Notebook: nanobody candidates against a restriction enzyme R protein N-terminal domain

The surface covered here is a strand edge with a helix beside it. Greasy target residues (L79, L90, I99, A100, V106, P108) lie among charged ones: acidic E92, E98, E105 and E112, and basic K97 and R116. The target is the N-terminal domain of a type I restriction enzyme R protein from Thermodesulfobacteriales, and the binder is a nanobody, a single antibody domain that reaches its target mainly through three loops, CDR1 to CDR3. Every structure and every effect on binding described here is computed, read from a structure prediction model's scoring of the interface, and none is measured.

Target sequence: MELREFFLARGFPEDTLKEPPEVLLNLGLSPQRVRAAFVVVSEGRPLMVADYAPGAVRSRLRALLAYARLAFPRTPPPLVLQTNGREFVLAEVTSGKEIAFGGPEVLPSFEELKARPSPPPVERRRIPVEERVLFIHSTGG

Starting binder, the first parent sequence: DVQLVESGGGLVQPGGSLRLSCAASESIVSRYSMAWYRQGPGEQRELVAVIYLSGDTDYADSVKGRFTISRDNAKNMVYLLMSNLRPEDTAVYYCNRYFFGPWGQGTQVTVSS

The two are predicted to dock like this:
Amino acid sequence: MELREFFLARGFPEDTLKEPPEVLLNLGLSPQRVRAAFVVVSEGRPLMVADYAPGAVRSRLRALLAYARLAFPRTPPPLVLQTNGREFVLAEVTSGKEIAFGGPEVLPSFEELKARPSPPPVERRRIPVEERVLFIHSTGG
Amino acid sequence: DVQLVESGGGLVQPGGSLRLSCAASESIVSRYSMAWYRQGPGEQRELVAVIYLSGDTDYADSVKGRFTISRDNAKNMVYLLMSNLRPEDTAVYYCNRYFFGPWGQGTQVTVSS
């Protein structure tokens, strides 16, 4: 699945579809470099981190939440989207809770994303927890 | 298109109760977290309650302990049970998928002695 084309077809401006940063994890025998497929950014604000991977979308959601929190700790996106091309799960970054599950219609419009207030910065004490979660999922799956 | 129709509003005395209903087109209640919002005169729309896909709920501090959100996936309905109503609860109440538009017309709740 071409996520960039999917977002473009849904009316997302091309200049909002950005390359996400790599997150460096140094908890095992060697550094791990993790990134999602892309990020939606508008006016300097990350609005969504999205990723595609085959398999069960829900089993990958916790890792994507951890990635979003680590990649943008000061200005986290309000939402993440995980998909395998057939199933789509949308989750709120602040709470970690699923807010939609289904087909492609689960993707909010660009205007709906832009209307969400930015979440507060990720608390410093949570960073090591998120690093461990992302490390476990990136080494096992 | 998703359509949401709110009902159950009305005039009630302080301390009274109302049950708001939200009928959704399509079978969306089982696939989305759902929420109630309200907008008082001259105010911005504010989140009142959310029910997540997991069944967990969360509430604005101003209504905690007095309001209960629930849903019936089989009937594609969302409810807001409002108890111990206060004049400051006077508003148009809106139902929607959490994070999504567009908005319906809402249902007016007026709390007045």

Residues are numbered sequentially along each chain. In the starting model, CDR1 runs along target residues E98 to F101, CDR2 sits over K97 and I99, and CDR3 reaches toward E92, E112 and R116. Each candidate below is compared with the parent sequence of that moment.

1. The first candidate carries three mutations: S to Y at position 33 (CDR1), Y to R at position 52 (CDR2) and F to Y at position 100 (CDR3). In the parent sequence, S33 hydrogen-bonds to the backbone of E98 and packs against I99, Y52 lies on K97 and I99, and F100 covers L90, V106, P108 and E112. The candidate scores far below the parent sequence, which stays. The model finds no placement it trusts, so there are no new contacts to read. Tyrosine is much bulkier than serine and may crowd position 33.

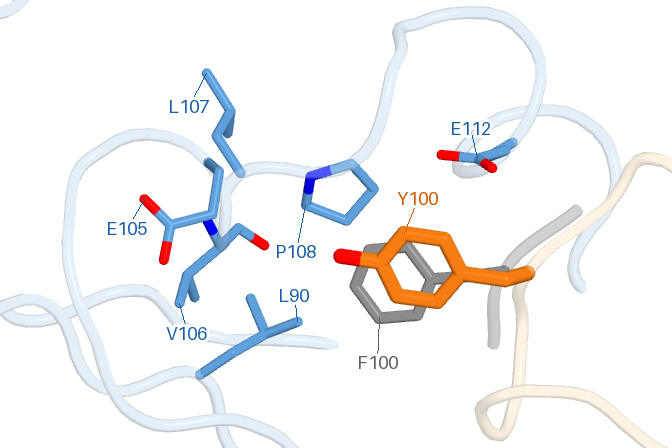
Close-up of F100Y, laid onto the earlier pose, with the old side chain gray, the new one orange and target residues, including L90, V106 and E112, blue. In every panel, a dashed line is a polar contact in that particular model; the text counts only contacts that most of the models share.

2. Next come Y to R at position 32 (CDR1) and F to Y at position 99 (CDR3). Y32 rests on A100; F99 spreads over P78, L79, E92, I99 and R116. The pair is predicted to be harmless, scoring about level with the parent sequence, which is kept. R32 still rests on A100, and Y99 now touches R116 and P117. The backbone of Y98 gains a hydrogen bond to R116, while R31 loses its salt bridge with E105 and S33 its bond to E98. Gains and losses may simply cancel.

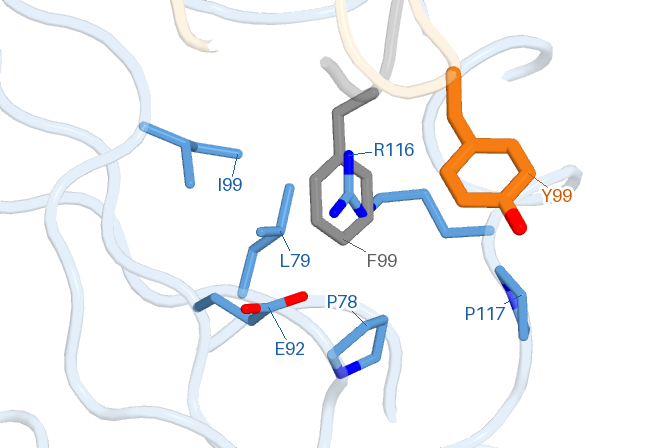
Close-up of F99Y, with target residues including L79, I99, R116 and P117.

3. F to Y at position 99 returns, now with S to R at position 30 and R to K at position 31, both in CDR1. S30 has no steady contact; R31 forms a salt bridge with E105 and pairs backbone to backbone with F101. This candidate is superior by the score and becomes the parent sequence. K31 keeps both of R31's interactions, R30 still touches nothing steadily, and Y99 again meets R116 and P117. F100 adds contact with I99. One possible reason is that the salt bridge with E105 survives here, but the three mutations cannot be separated.

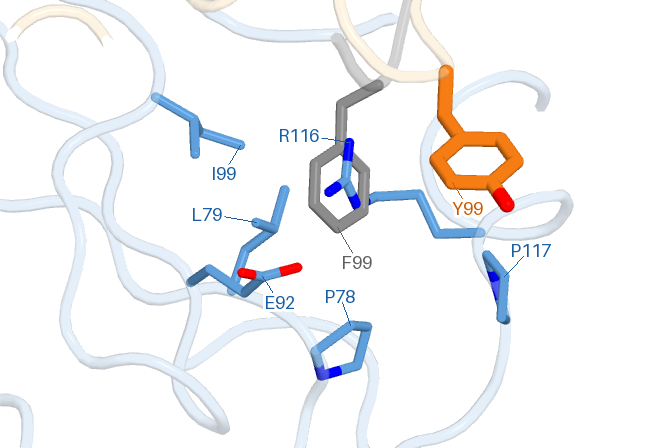
Close-up of F99Y in this candidate, with target residues including E92, I99, R116 and P117.

4. Three mutations follow: Y to L at position 52, Y to I at position 99 and G to S at position 101 (CDR3). Y52 packs on K97 and I99, Y99 on R116 and P117, and the backbone of G101 bonds to E112. The candidate is inferior by the score, and the parent sequence stands. S101 adds a side-chain hydrogen bond to E112, but L52 loses I99, I99 of the binder loses P117, and Y98 loses its backbone bond to R116. The smaller, non-aromatic side chains probably cover less of the target.

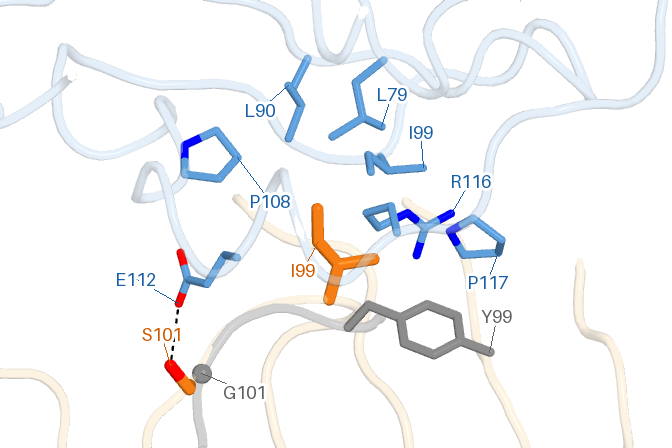
Close-up of Y99I and G101S, with target residues including I99, E112, R116 and P117.

5. Here glycine replaces two residues: S to G at position 33 and R to G at position 97 (CDR3). S33 bonds to the backbone of E98 and packs on I99; R97 only grazes E112. The double mutation is expected to hurt badly, and is not carried forward. G33 keeps its backbone pairing with I99 but nothing else, and G97 touches nothing steadily. The likely cost is the loss of serine's hydrogen bond, of arginine's charge near E112, or of both.

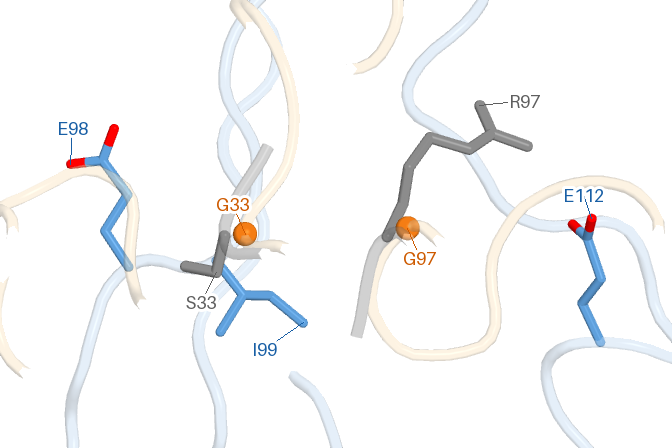
Close-up of S33G and R97G, with target residues E98, I99 and E112.

6. The mutations are S to W at position 33, Y to G at position 52 and F to R at position 100. S33 and Y52 have the contacts already described, while F100 now covers L79, L90, I99, P108 and E112. The score falls far below that of the parent sequence, which remains in place. No trustworthy pose emerges. Trading F100 for a charged side chain on a largely greasy patch is a plausible problem, as is tryptophan's size at position 33.

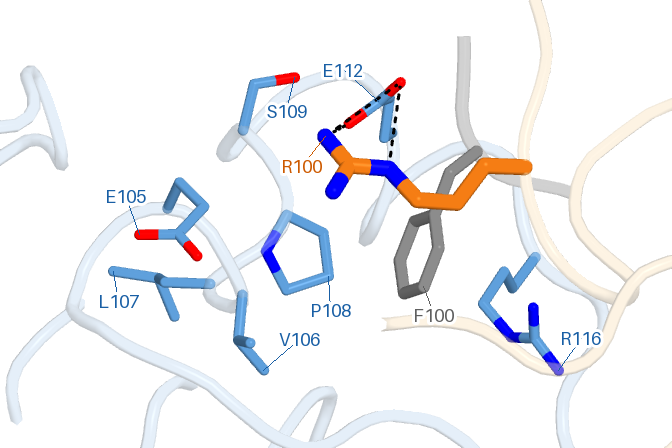
Close-up of F100R, with target residues including V106, P108, E112 and R116.

7. This candidate combines S to E at position 33, R to N at position 97 and Y to M at position 99. The old residues touch E98 and I99, the edge of E112, and R116 with P117, respectively. Together the changes are predicted to be very harmful; the parent sequence is unchanged. The model again settles on no pose. Glutamate at position 33 would bring negative charge close to acidic E98, which may contribute.

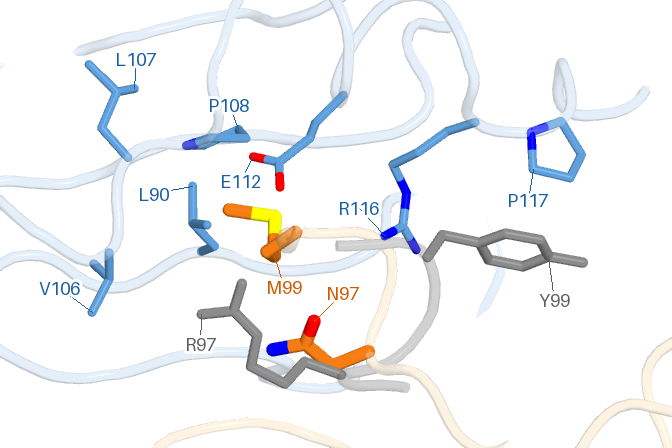
Close-up of Y99M and R97N, laid onto the earlier pose, with target residues including L90, E112, R116 and P117.

8. CDR3 alone is altered: Y to F at position 98, Y to L at position 99 and G to Y at position 101. Y98 hydrogen-bonds to E92, packs on E92 and I99, and bonds through its backbone to R116; Y99 touches R116 and P117; G101's backbone bonds to E112. By the score, the candidate is far inferior, so the parent sequence holds. There is no dependable pose to inspect. Phenylalanine lacks the hydroxyl that tyrosine needs to bond with E92, one likely loss among three changes.

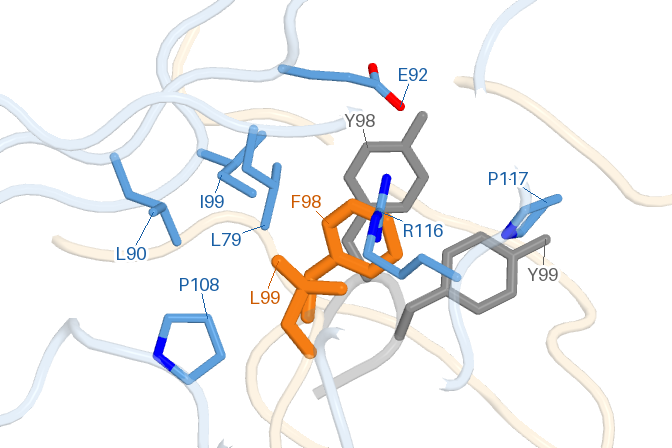
Close-up of Y99L and Y98F, with target residues including E92, I99, R116 and P117.

9. L to F at position 53 (CDR2) joins R to V at position 97 and Y to F at position 99. L53 packs on E98, I99, A100 and F101, R97 skims E112, and Y99 lies on R116 and P117. The outcome is a score far below the parent sequence, which is retained. The pose is not trusted, so contacts cannot identify the cause. Valine does remove the positive charge facing E112.

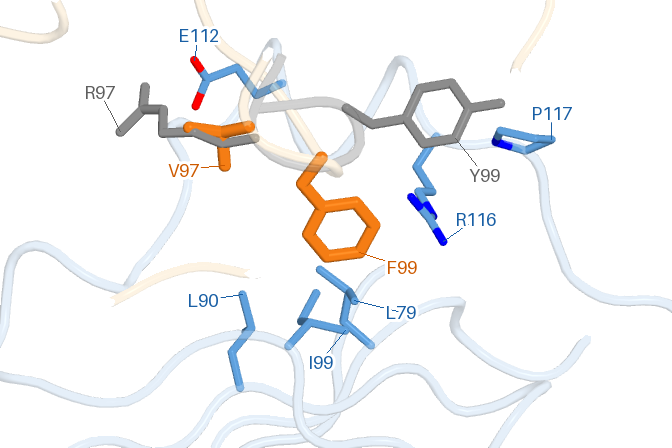
Close-up of Y99F and R97V, with target residues including L90, E112, R116 and P117.

10. Two mutations are tried: K to Q at position 31 and F to N at position 100. K31 holds its salt bridge with E105 and its backbone pairing with F101; F100 covers L79, L90, I99, P108 and E112. The candidate scores above the parent sequence and replaces it. Q31 keeps the pairing and hydrogen-bonds to E105, while N100 bonds to the backbone of A115. Y99 leaves R116 and P117 for L90 and A100, and hydrogen-bonds to the backbone of V106. Replacing the large F100 perhaps frees the greasy patch for Y99.

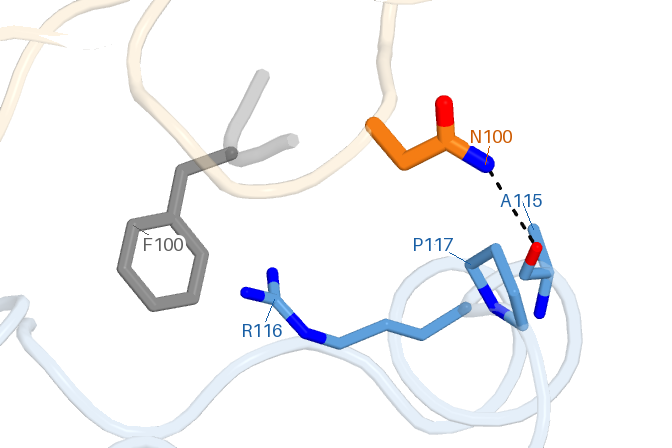
Close-up of F100N, with the old binder laid onto the new pose and target residues A115, R116 and P117.

11. Y to L at position 99 is paired with N to D at position 100. Y99 now packs on L90, I99, A100, P108 and E112 as well as bonding to V106; N100 bonds to A115. This version is expected to hurt, and the parent sequence is kept. L99 touches only L90 and P108, and D100 packs on A115 without the hydrogen bond. Leucine has neither tyrosine's ring nor its hydroxyl, which fits the thinner contact.

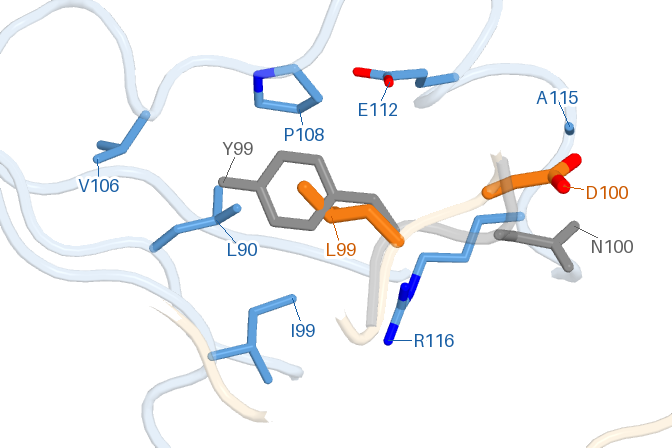
Close-up of Y99L and N100D, with target residues including L90, V106, P108 and A115.

12. The set is Y to M at position 99, G to Y at position 101 and P to R at position 102 (CDR3). Y99 has the broad contacts just described; G101 and P102 sit at the margin of E112. The score is below the parent sequence's, and nothing changes in the parent. Y101 gains packing on E111, E112 and A115, but M99 keeps only L90 and P108, and R102 finds no steady partner. The new contacts apparently do not repay the loss of tyrosine's ring and hydrogen bond.

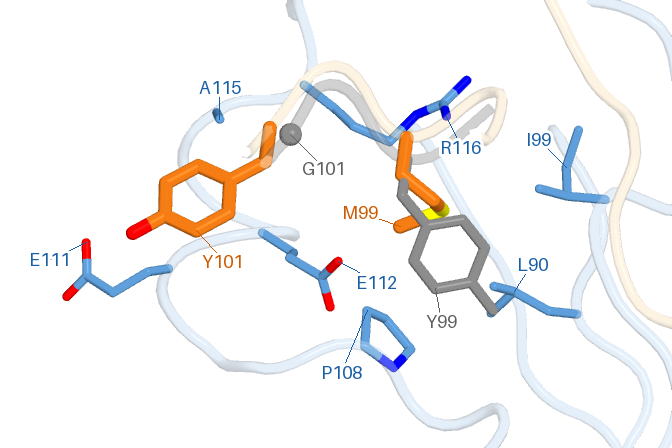
Close-up of Y99M and G101Y, with target residues including L90, P108, E111, E112 and A115.

13. R to I at position 97, Y to T at position 99 and G to P at position 101 are combined. R97 now forms a full salt bridge with E112, Y99 fills the greasy patch, and G101 stays at E112's edge. The mutations are predicted to be harmful as a group, leaving the parent sequence as it is. I97 touches nothing steadily, T99 reaches only I99, and N100 loses its bond to A115. Isoleucine cannot pair with an acid, and threonine is too small to cover what tyrosine covers.

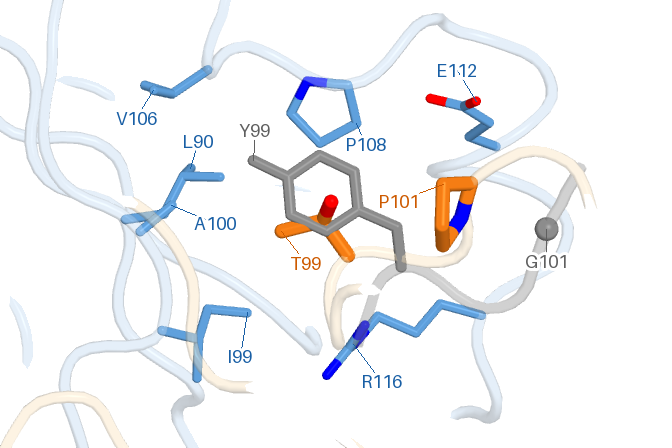
Close-up of Y99T and G101P, with target residues including L90, I99, V106 and P108.

14. This one carries Y to L at position 52, D to Q at position 56 (CDR2) and R to I at position 97. Y52 hydrogen-bonds to E92 and packs on K97 and I99, D56 forms a salt bridge with K97, and R97 one with E112. A score far below the parent sequence's follows, and the candidate is dropped. The model offers no firm pose. The mutations take away the charge from both salt bridges, a likely part of the damage.

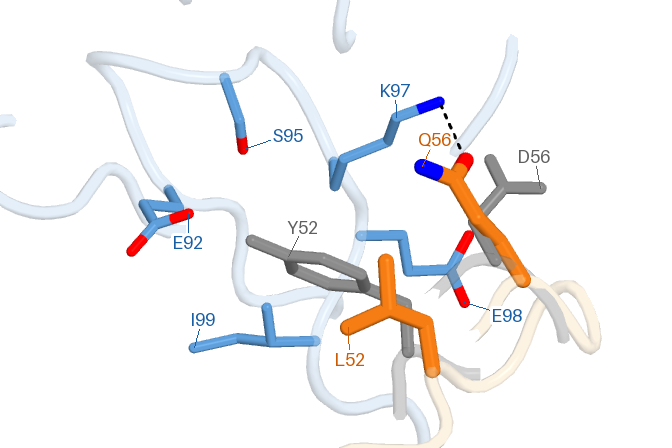
Close-up of Y52L and D56Q, with target residues E92, S95, K97, E98 and I99.

15. Y to L at position 32, R to S at position 97 and Y to R at position 98 are tested together. Y32 packs on A100 and V106, R97 pairs with E112, and Y98 bridges E92, I99 and R116. The candidate is expected to hurt greatly, so the parent sequence continues. Its pose is unreliable. Arginine at position 98 would place positive charge near basic R116, a possible conflict.

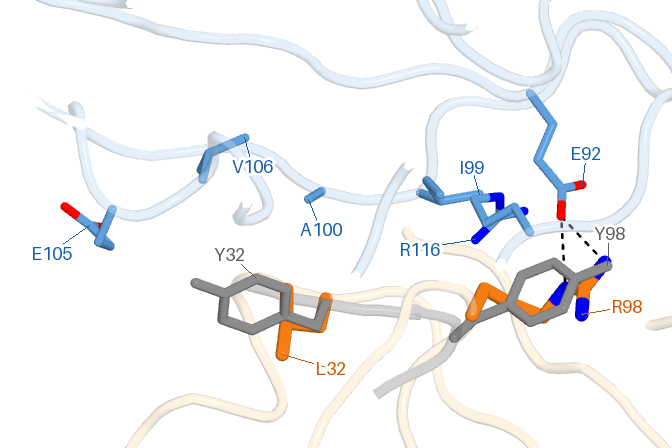
Close-up of Y98R and Y32L, with target residues including E92, A100, V106 and R116.

16. The mutations are V to F at position 29 (CDR1), Y to R at position 32 and N to Y at position 100. V29 has no steady contact, Y32 packs on A100 and V106, and N100 bonds to the backbone of A115. The candidate is superior by the score and becomes the parent sequence. R32 forms a salt bridge with E105, bonds to the backbone of F101 and stays on A100; Y100 packs on A115, R116 and P117; F29 still touches nothing steadily. With Q31 uncharged, R32 may be free to take E105, though no single mutation is isolated.

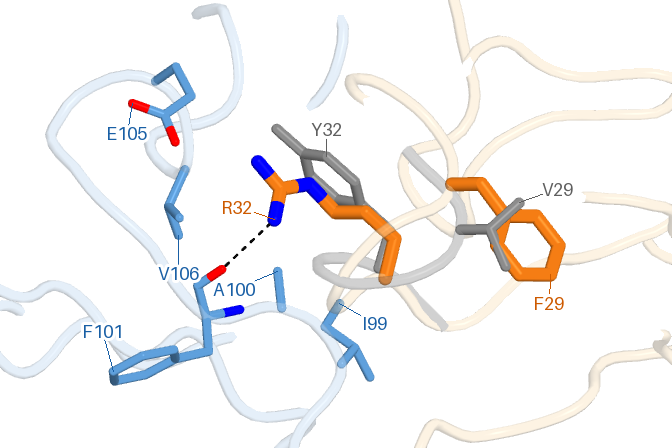
Close-up of Y32R and V29F, with target residues including A100, F101, E105 and V106.

This last parent sequence is the best overall, and is predicted to be far better than the start. It differs at positions 29, 30, 31, 32, 99 and 100.

Final binder: DVQLVESGGGLVQPGGSLRLSCAASESIFRQRSMAWYRQGPGEQRELVAVIYLSGDTDYADSVKGRFTISRDNAKNMVYLLMSNLRPEDTAVYYCNRYYYGPWGQGTQVTVSS

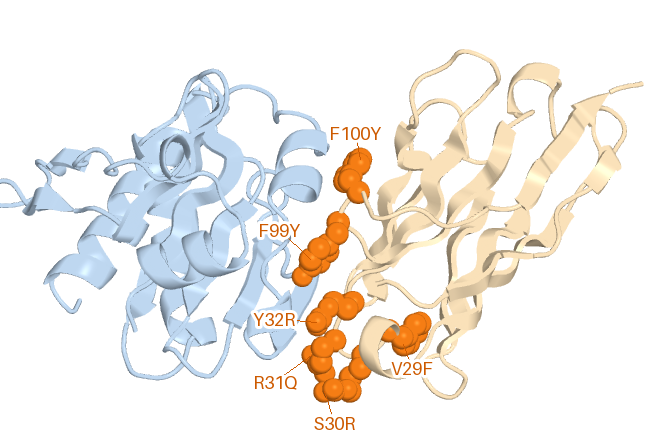
The whole final complex, with the target pale blue, the binder pale orange and the changed side chains as orange spheres.

What the predictions favor for this target is a binder that matches charges around a greasy center. Position 99 carries much of the interface and favors tyrosine, which covers L90, A100, V106 and P108 and bonds to V106's backbone; leucine, isoleucine, methionine, threonine and phenylalanine all appear only in candidates that lose to a tyrosine parent. Position 33 favors small, polar serine: glycine, glutamate, tyrosine and tryptophan all come with large losses. Position 98 favors tyrosine, for E92, I99 and R116, and position 52 likewise favors tyrosine over leucine, glycine or arginine. Arginine at position 97 suits E112, and aspartate at position 56 suits K97. One positive side chain for E105 seems useful, from position 31 or 32. Position 100 depends on its neighbors: asparagine and then tyrosine do well once Y99 holds the greasy patch, while aspartate and arginine come with losses. Best avoided are bulk at position 33, lost charge at position 97 and smaller side chains at position 99. Most of these mutations were tried in groups, so each lesson is a pattern across candidates and not proof about a single residue.